Student: What surface does the binder cover on this target, a DUF3168 domain-containing protein from Kribbella? Here are the sequences.

Target: MALSATRTAIAAALSAVDGVTGYVARPTVWGSGDAVVFLDRLEKVEGVITQATWRIVLLLSGDEGVAIDQLDTLFDPIIEATRSEIFIDSASPELIPSEGGPMTAIVFLARSE

Starting binder, a 93-residue minibinder: SPLAEAQEIYALLKKLSKNPSREVQRALDEHDFFLKRAIRVAAALGLDTKELKELKAEFSKFAAKPTKEFAAHFARERRRRARRRRGGRGARQ

Predicted structure:
Amino acid sequence: MALSATRTAIAAALSAVDGVTGYVARPTVWGSGDAVVFLDRLEKVEGVITQATWRIVLLLSGDEGVAIDQLDTLFDPIIEATRSEIFIDSASPELIPSEGGPMTAIVFLARSE
Amino acid sequence: SPLAEAQEIYALLKKLSKNPSREVQRALDEHDFFLKRAIRVAAALGLDTKELKELKAEFSKFAAKPTKEFAAHFARERRRRARRRRGGRGARQ
Repeated sequence: MALSATRTAIAAALSAVDGVTGYVARPTVWGSGDAVVFLDRLEKVEGVITQATWRIVLLLSGDEGVAIDQLDTLFDPIIEATRSEIFIDSASPELIPSEGGPMTAIVFLARSE
Repeated sequence: SPLAEAQEIYALLKKLSKNPSREVQRALDEHDFFLKRAIRVAAALGLDTKELKELKAEFSKFAAKPTKEFAAHFARERRRRARRRRGGRGARQ
């Protein structure tokens, strides 16, 4: 199981997308366009291999209109950039608490092999 | 059997790929992931993986063309929406 290497590869793939920077650890300043890759869970498949599920939190603008426009632009490129590493199962909007108030984020849930 | 299931899904995806959609693109990606996983499971069980690997290689060749065409299709759709909005706030190409 190469969890650390996979996490790094996902972050690198995300960083290839214009306007997105991928991280393996929460940056000191987490702003619009920053995506942090978290391990969501490990599960056994067929009792014989372990599969990782990833939670990718992409911060968008605090303005809902701008955030929706960002997602409309970014969704397909993110799928294209990351498909060699993961299969993205879902993308869900969330509000992330911050010291400056809630920020809009998209949370992707994904599986790696 | 996992090989027989994979072959049936491939046949279905060939038919569906004639009509572009995000759903078909996701199904192509999911099947590619399934084939990678099926090979790993077979190997972990000590089973022969030759036919699964051959199917994965064939599927990957097939999927490359529709995937590229779908990406171009969706990029054109984004540009069309941007032009309809006008007003100097056009989206990226």

Tutor: It covers neighbouring strand and helical surfaces. The binder's second helix crosses the target's strands, meeting hydrophobic V48, I49 and F87, polar Q51 and charged R111, along with R83 on a nearby helix. Its third helix faces a helical stretch carrying the acidic target residues D69, D72 and D76. All structures and binding effects here are computed, not measured.

Student: What does E30I do, in the binder's second helix?

Tutor: It is predicted to weaken binding greatly. E30 lies against the target's F87 and forms a salt bridge with R111. With isoleucine, the model cannot place the binder reliably, so there are no new contacts to read. A branched hydrocarbon may sit poorly beside the charged arginine.

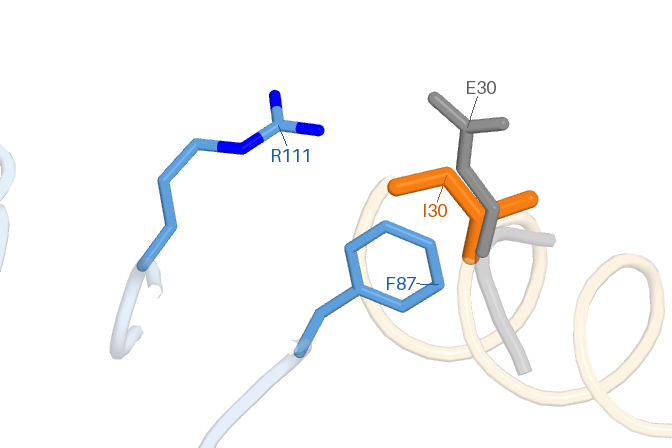
E30I beside the target's F87 and R111, with the old side chain gray, the new one orange and target residues blue. These views use one predicted model apiece and draw its polar contacts as dashes; the description keeps to bonds found in a majority of the models.

Student: And D29V, one position earlier?

Tutor: This design underperforms badly in silico. D29 pairs with the target's R83 and rests against F87, whereas the valine design has no dependable placement. Valine offers R83 neither a charge nor a hydrogen-bonding group, which may be the difficulty.

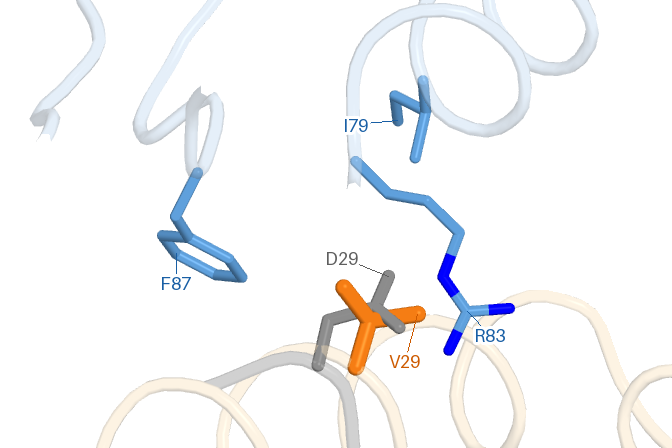
D29V with the target's I79, R83 and F87.

Student: What about D29H?

Tutor: Predicted binding is about unchanged, so the parent sequence stays. The salt bridge goes, but H29 lies against the target's R83 and F87 and hydrogen-bonds to the backbone of R83 and I86. Elsewhere, binder R37 loses its hydrogen bond to Q51, and R78 replaces F74 against the target's D76. Taken with valine, this suggests that position 29 needs a polar partner for the target, though not necessarily an acid.

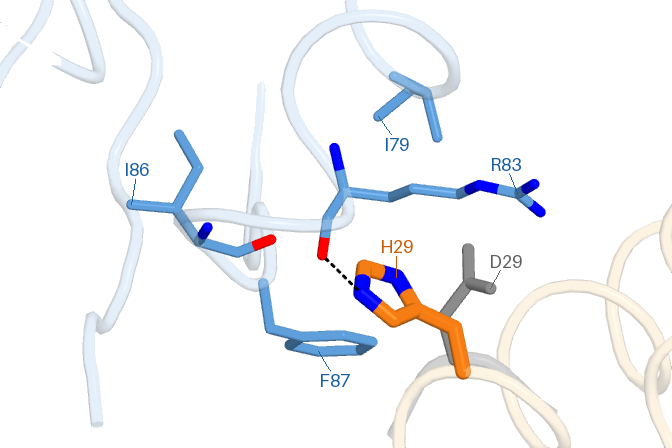
D29H with the target's I79, R83, I86 and F87.

Student: How does R22V fare?

Tutor: The predicted effect is negative. R22, early in the second helix, forms a salt bridge with the target's D76, which valine only grazes. Losing both reach and positive charge probably accounts for the decline.

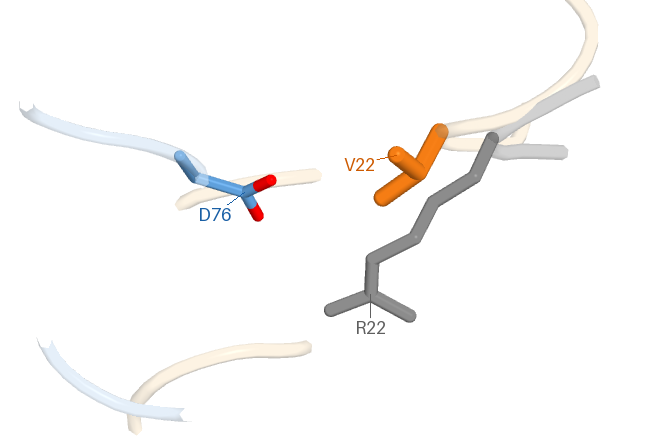
R22V with the target's D76.

Student: What happens with I9T, in the first helix?

Tutor: It is expected to enhance affinity, and this design becomes the parent sequence. Neither isoleucine nor the smaller, polar threonine keeps steady contact with the target. Elsewhere, binder T67 comes to rest against R83, while R26 loses its hydrogen bond to the D89 backbone and R85 its salt bridge with D69. The effect is presumably indirect, and these shifts do not clearly explain it.

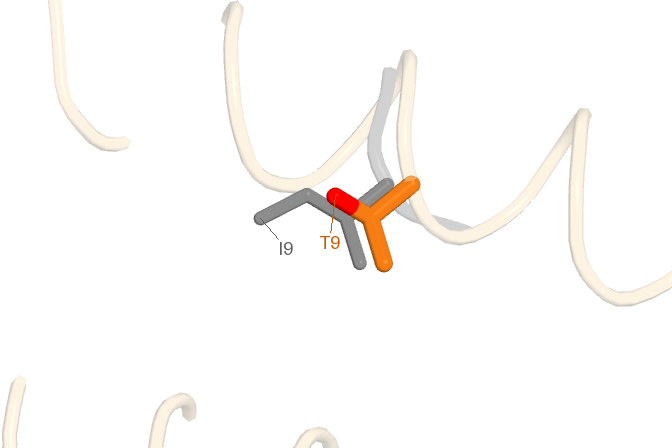
I9T, with no target residue near enough to be drawn.

Student: What does R40Y do on that background?

Tutor: The binder is far less likely to bind, by the model. R40, in the second helix, lies along the target's I49; with tyrosine, the binder's position becomes uncertain. Arginine has a flexible hydrocarbon stem that can fit against a hydrophobic neighbour, and a rigid ring may be unable to imitate it.

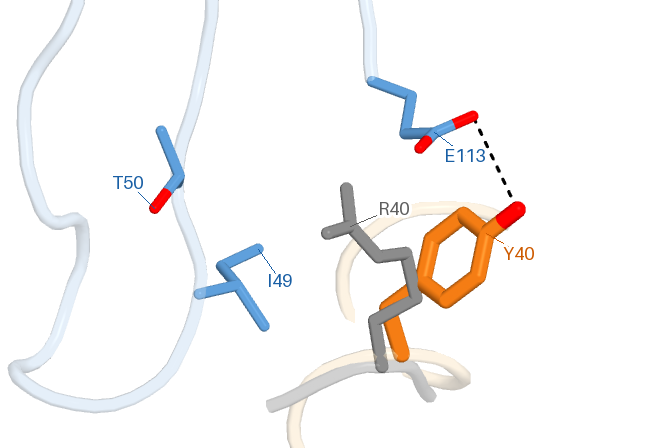
R40Y with the target's I49, T50 and E113.

Student: And T67S, in the third helix?

Tutor: It is predicted to weaken binding. T67 rests against the target's R83, but serine hardly reaches it, although binder R78 gains contact with T73. Serine keeps the hydroxyl and lacks the methyl group, so that bit of bulk may be what maintains the contact.

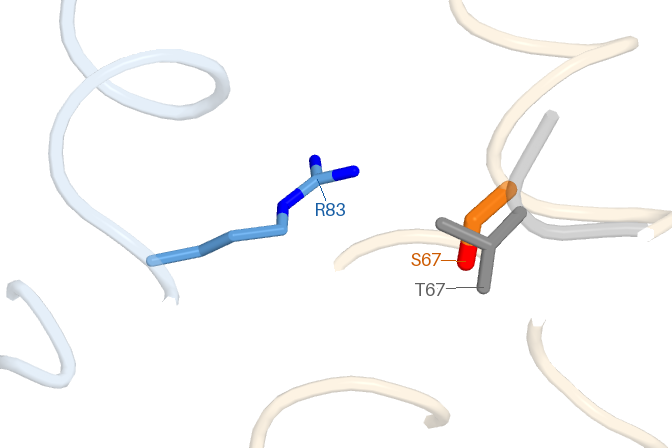
T67S with the target's R83.

Student: What about N19K, in the loop before the second helix?

Tutor: This design outperforms the parent sequence in silico and replaces it, carrying I9T/N19K forward. Neither asparagine nor lysine touches the target consistently, so contacts do not explain the gain. Added positive charge might suit the target's acidic patch from a distance, but that is conjecture.

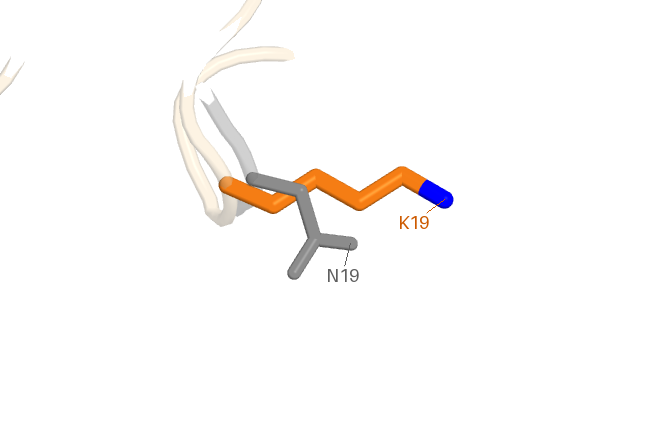
N19K, with no target residue within drawing range.

Student: How does R37V fare, in the second helix?

Tutor: It is expected to reduce affinity sharply. R37 lies against the target's V45 and close to R111, a like charge. Valine removes that potential repulsion, but the binder settles in a different orientation, with V37 against the target's L71, P93 and T104. The long arginine seems to help hold the original arrangement despite its positive neighbour.

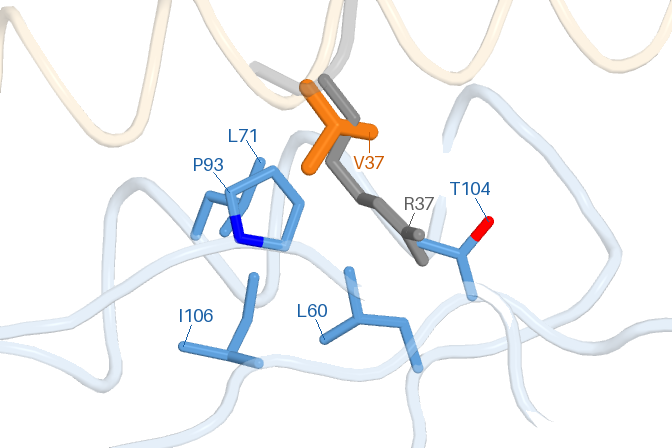
R37V, with the old binder laid onto the new pose, near the target's L60, L71, P93, T104 and I106.

Student: What does A44L do, near the end of that helix?

Tutor: The predicted effect is strongly negative. A44 sits against the target's V48. Leucine meets I49 instead, and the binder's L45 loses its own contact with V48. The larger side chain probably pushes this end of the helix out of a close fit.

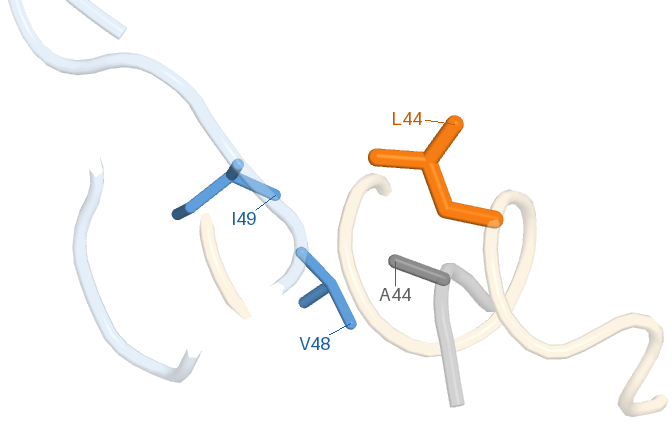
A44L with the target's V48 and I49.

Student: And A44D?

Tutor: Binding is predicted to weaken considerably. Aspartate only brushes the target's V48, where alanine sits snugly, and binder A71 loses contact with E80. A carboxylate gains little from a hydrophobic neighbour and is costly to shield from water. Together, the two mutations suggest a spot for something small and nonpolar.

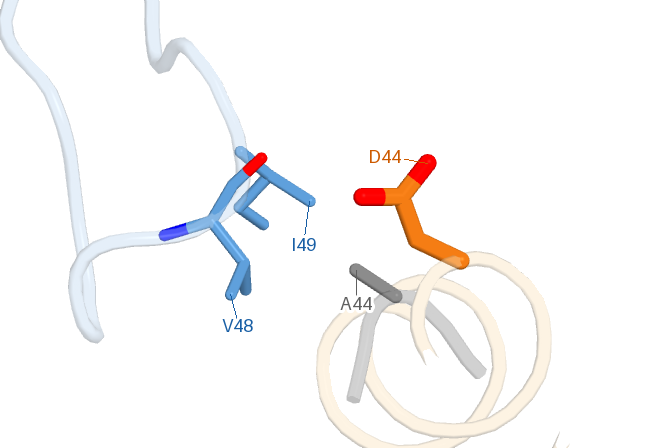
A44D with the target's V48 and I49.

Student: What happens with F33I, midway along the second helix?

Tutor: It falls far below the parent sequence in silico. The ring of F33 lies among the target's Q51, F87, R111, S112 and E113, while isoleucine reaches only F87. Hydrophobicity alone appears insufficient: a broad, flat ring can span this surface as a branched side chain cannot.

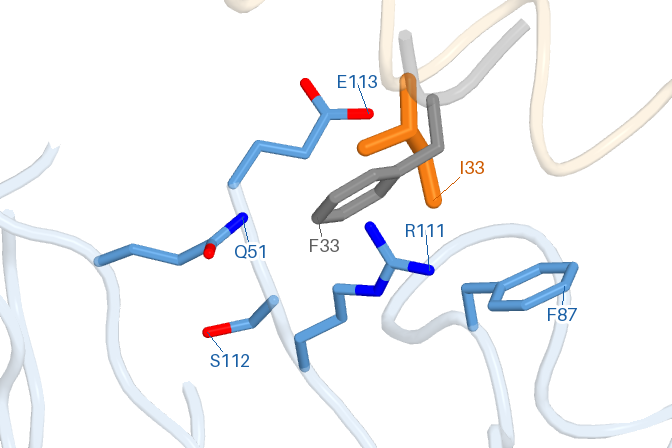
F33I with the target's Q51, F87, R111, S112 and E113.

Student: What about F33E?

Tutor: By the model, this design is much less likely to bind. Phenylalanine's broad contact gives way to a complex with no trustworthy arrangement. Glutamate could in principle pair with the target's R111, but it also brings negative charge near E113. Like isoleucine, it lacks the aromatic face that this spot seems to need.

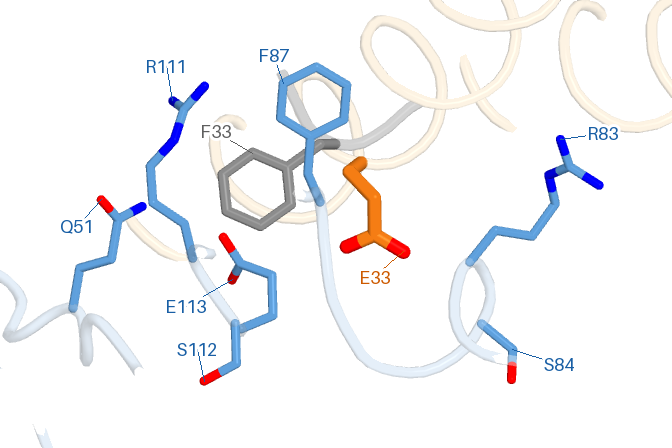
F33E, with the variant laid onto the parent's pose, near target residues including Q51, F87, R111 and E113.

Student: Back at position 40, what does R40Q do?

Tutor: A large loss of affinity is expected. Glutamine still lies against the target's I49, as arginine does, but binder R26 loses contact with F87 and F33 with E113. Touching I49 is apparently not enough. Both glutamine and tyrosine remove the positive charge, which may matter near the target's acidic E113, though the parent shows no salt bridge between them.

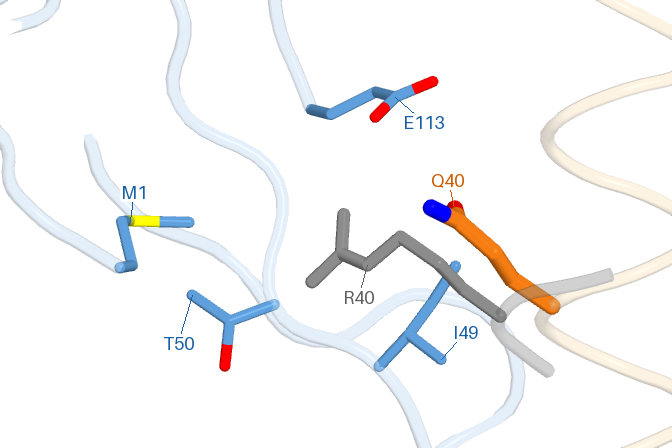
R40Q with the target's M1, I49, T50 and E113.

Student: And E30D?

Tutor: Its predicted effect is markedly negative. Aspartate keeps both the contact with the target's F87 and the salt bridge with R111. However, binder D29 and T67 no longer rest against R83, while R40 gains contact with E113. The shorter side chain may shift the binder as it reaches for the same partners. With isoleucine also faring poorly, glutamate's length and shape may matter as well as its polarity.

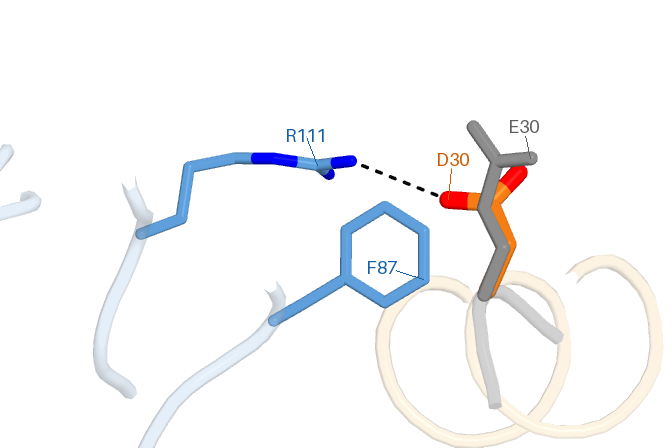
E30D with the target's F87 and R111.

Student: What does R26H do, in the second helix?

Tutor: It is predicted to strengthen binding, and it joins the parent sequence. R26 lies against the target's F87 and hydrogen-bonds to the I88 backbone. Histidine keeps only the F87 contact, and binder E30 loses its salt bridge with R111. A compact ring may suit F87 better, or shedding positive charge may help near R83 and R111, but the contacts alone do not explain the improvement.

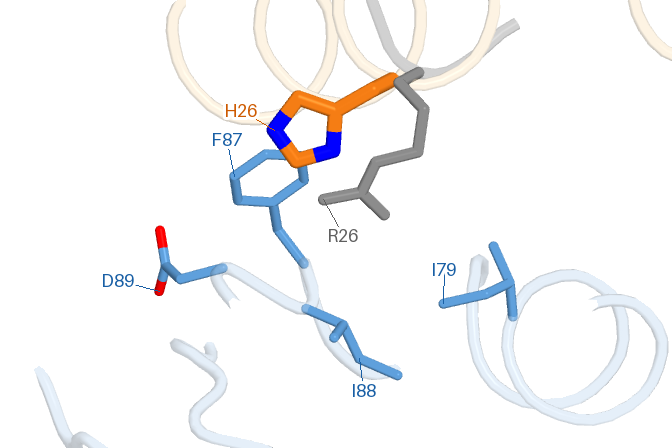
R26H with the target's I79, F87, I88 and D89.

Student: Which design is best overall?

Tutor: The one carrying I9T/N19K/R26H. It far outperforms the starting binder in silico, and its interface is predicted with confidence.

Final binder: SPLAEAQETYALLKKLSKKPSREVQHALDEHDFFLKRAIRVAAALGLDTKELKELKAEFSKFAAKPTKEFAAHFARERRRRARRRRGGRGARQ

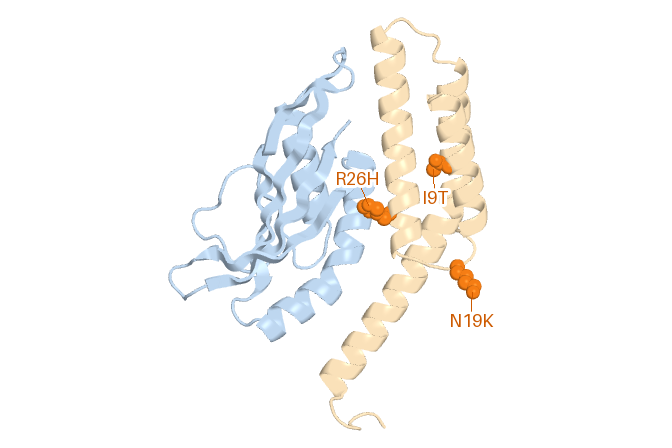
The whole final complex, with the target pale blue, the binder pale orange and the side chains that differ from the start as orange spheres.

Student: So what does this target want from a binder?

Tutor: The predictions favor a helix with aromatic F33 spread across the target's Q51, F87 and R111 to E113. Around F87, they favor histidine at binder position 26, glutamate at 30, and aspartate or histidine at 29, facing R83. E30's salt bridge is absent from the best design, so that pairing alone cannot explain the preference for glutamate.

Further along, they favor long, positive R37 and R40 against the target's V45 and I49, and small A44 against V48. On the acidic side, they favor R22 paired with D76. Binder R78, R81 and R85 also form salt bridges with that patch, though no mutation tests them. Threonine is preferred to serine at 67, and T9 and K19 help in the model without steady target contact.

The predictions argue against removing the ring at 33, putting branched hydrophobic residues at 22, 29, 30 or 37, and adding bulk or charge at 44. Even mild-looking mutations such as E30D and R40Q, which keep their local contacts, are predicted to cost a great deal of affinity.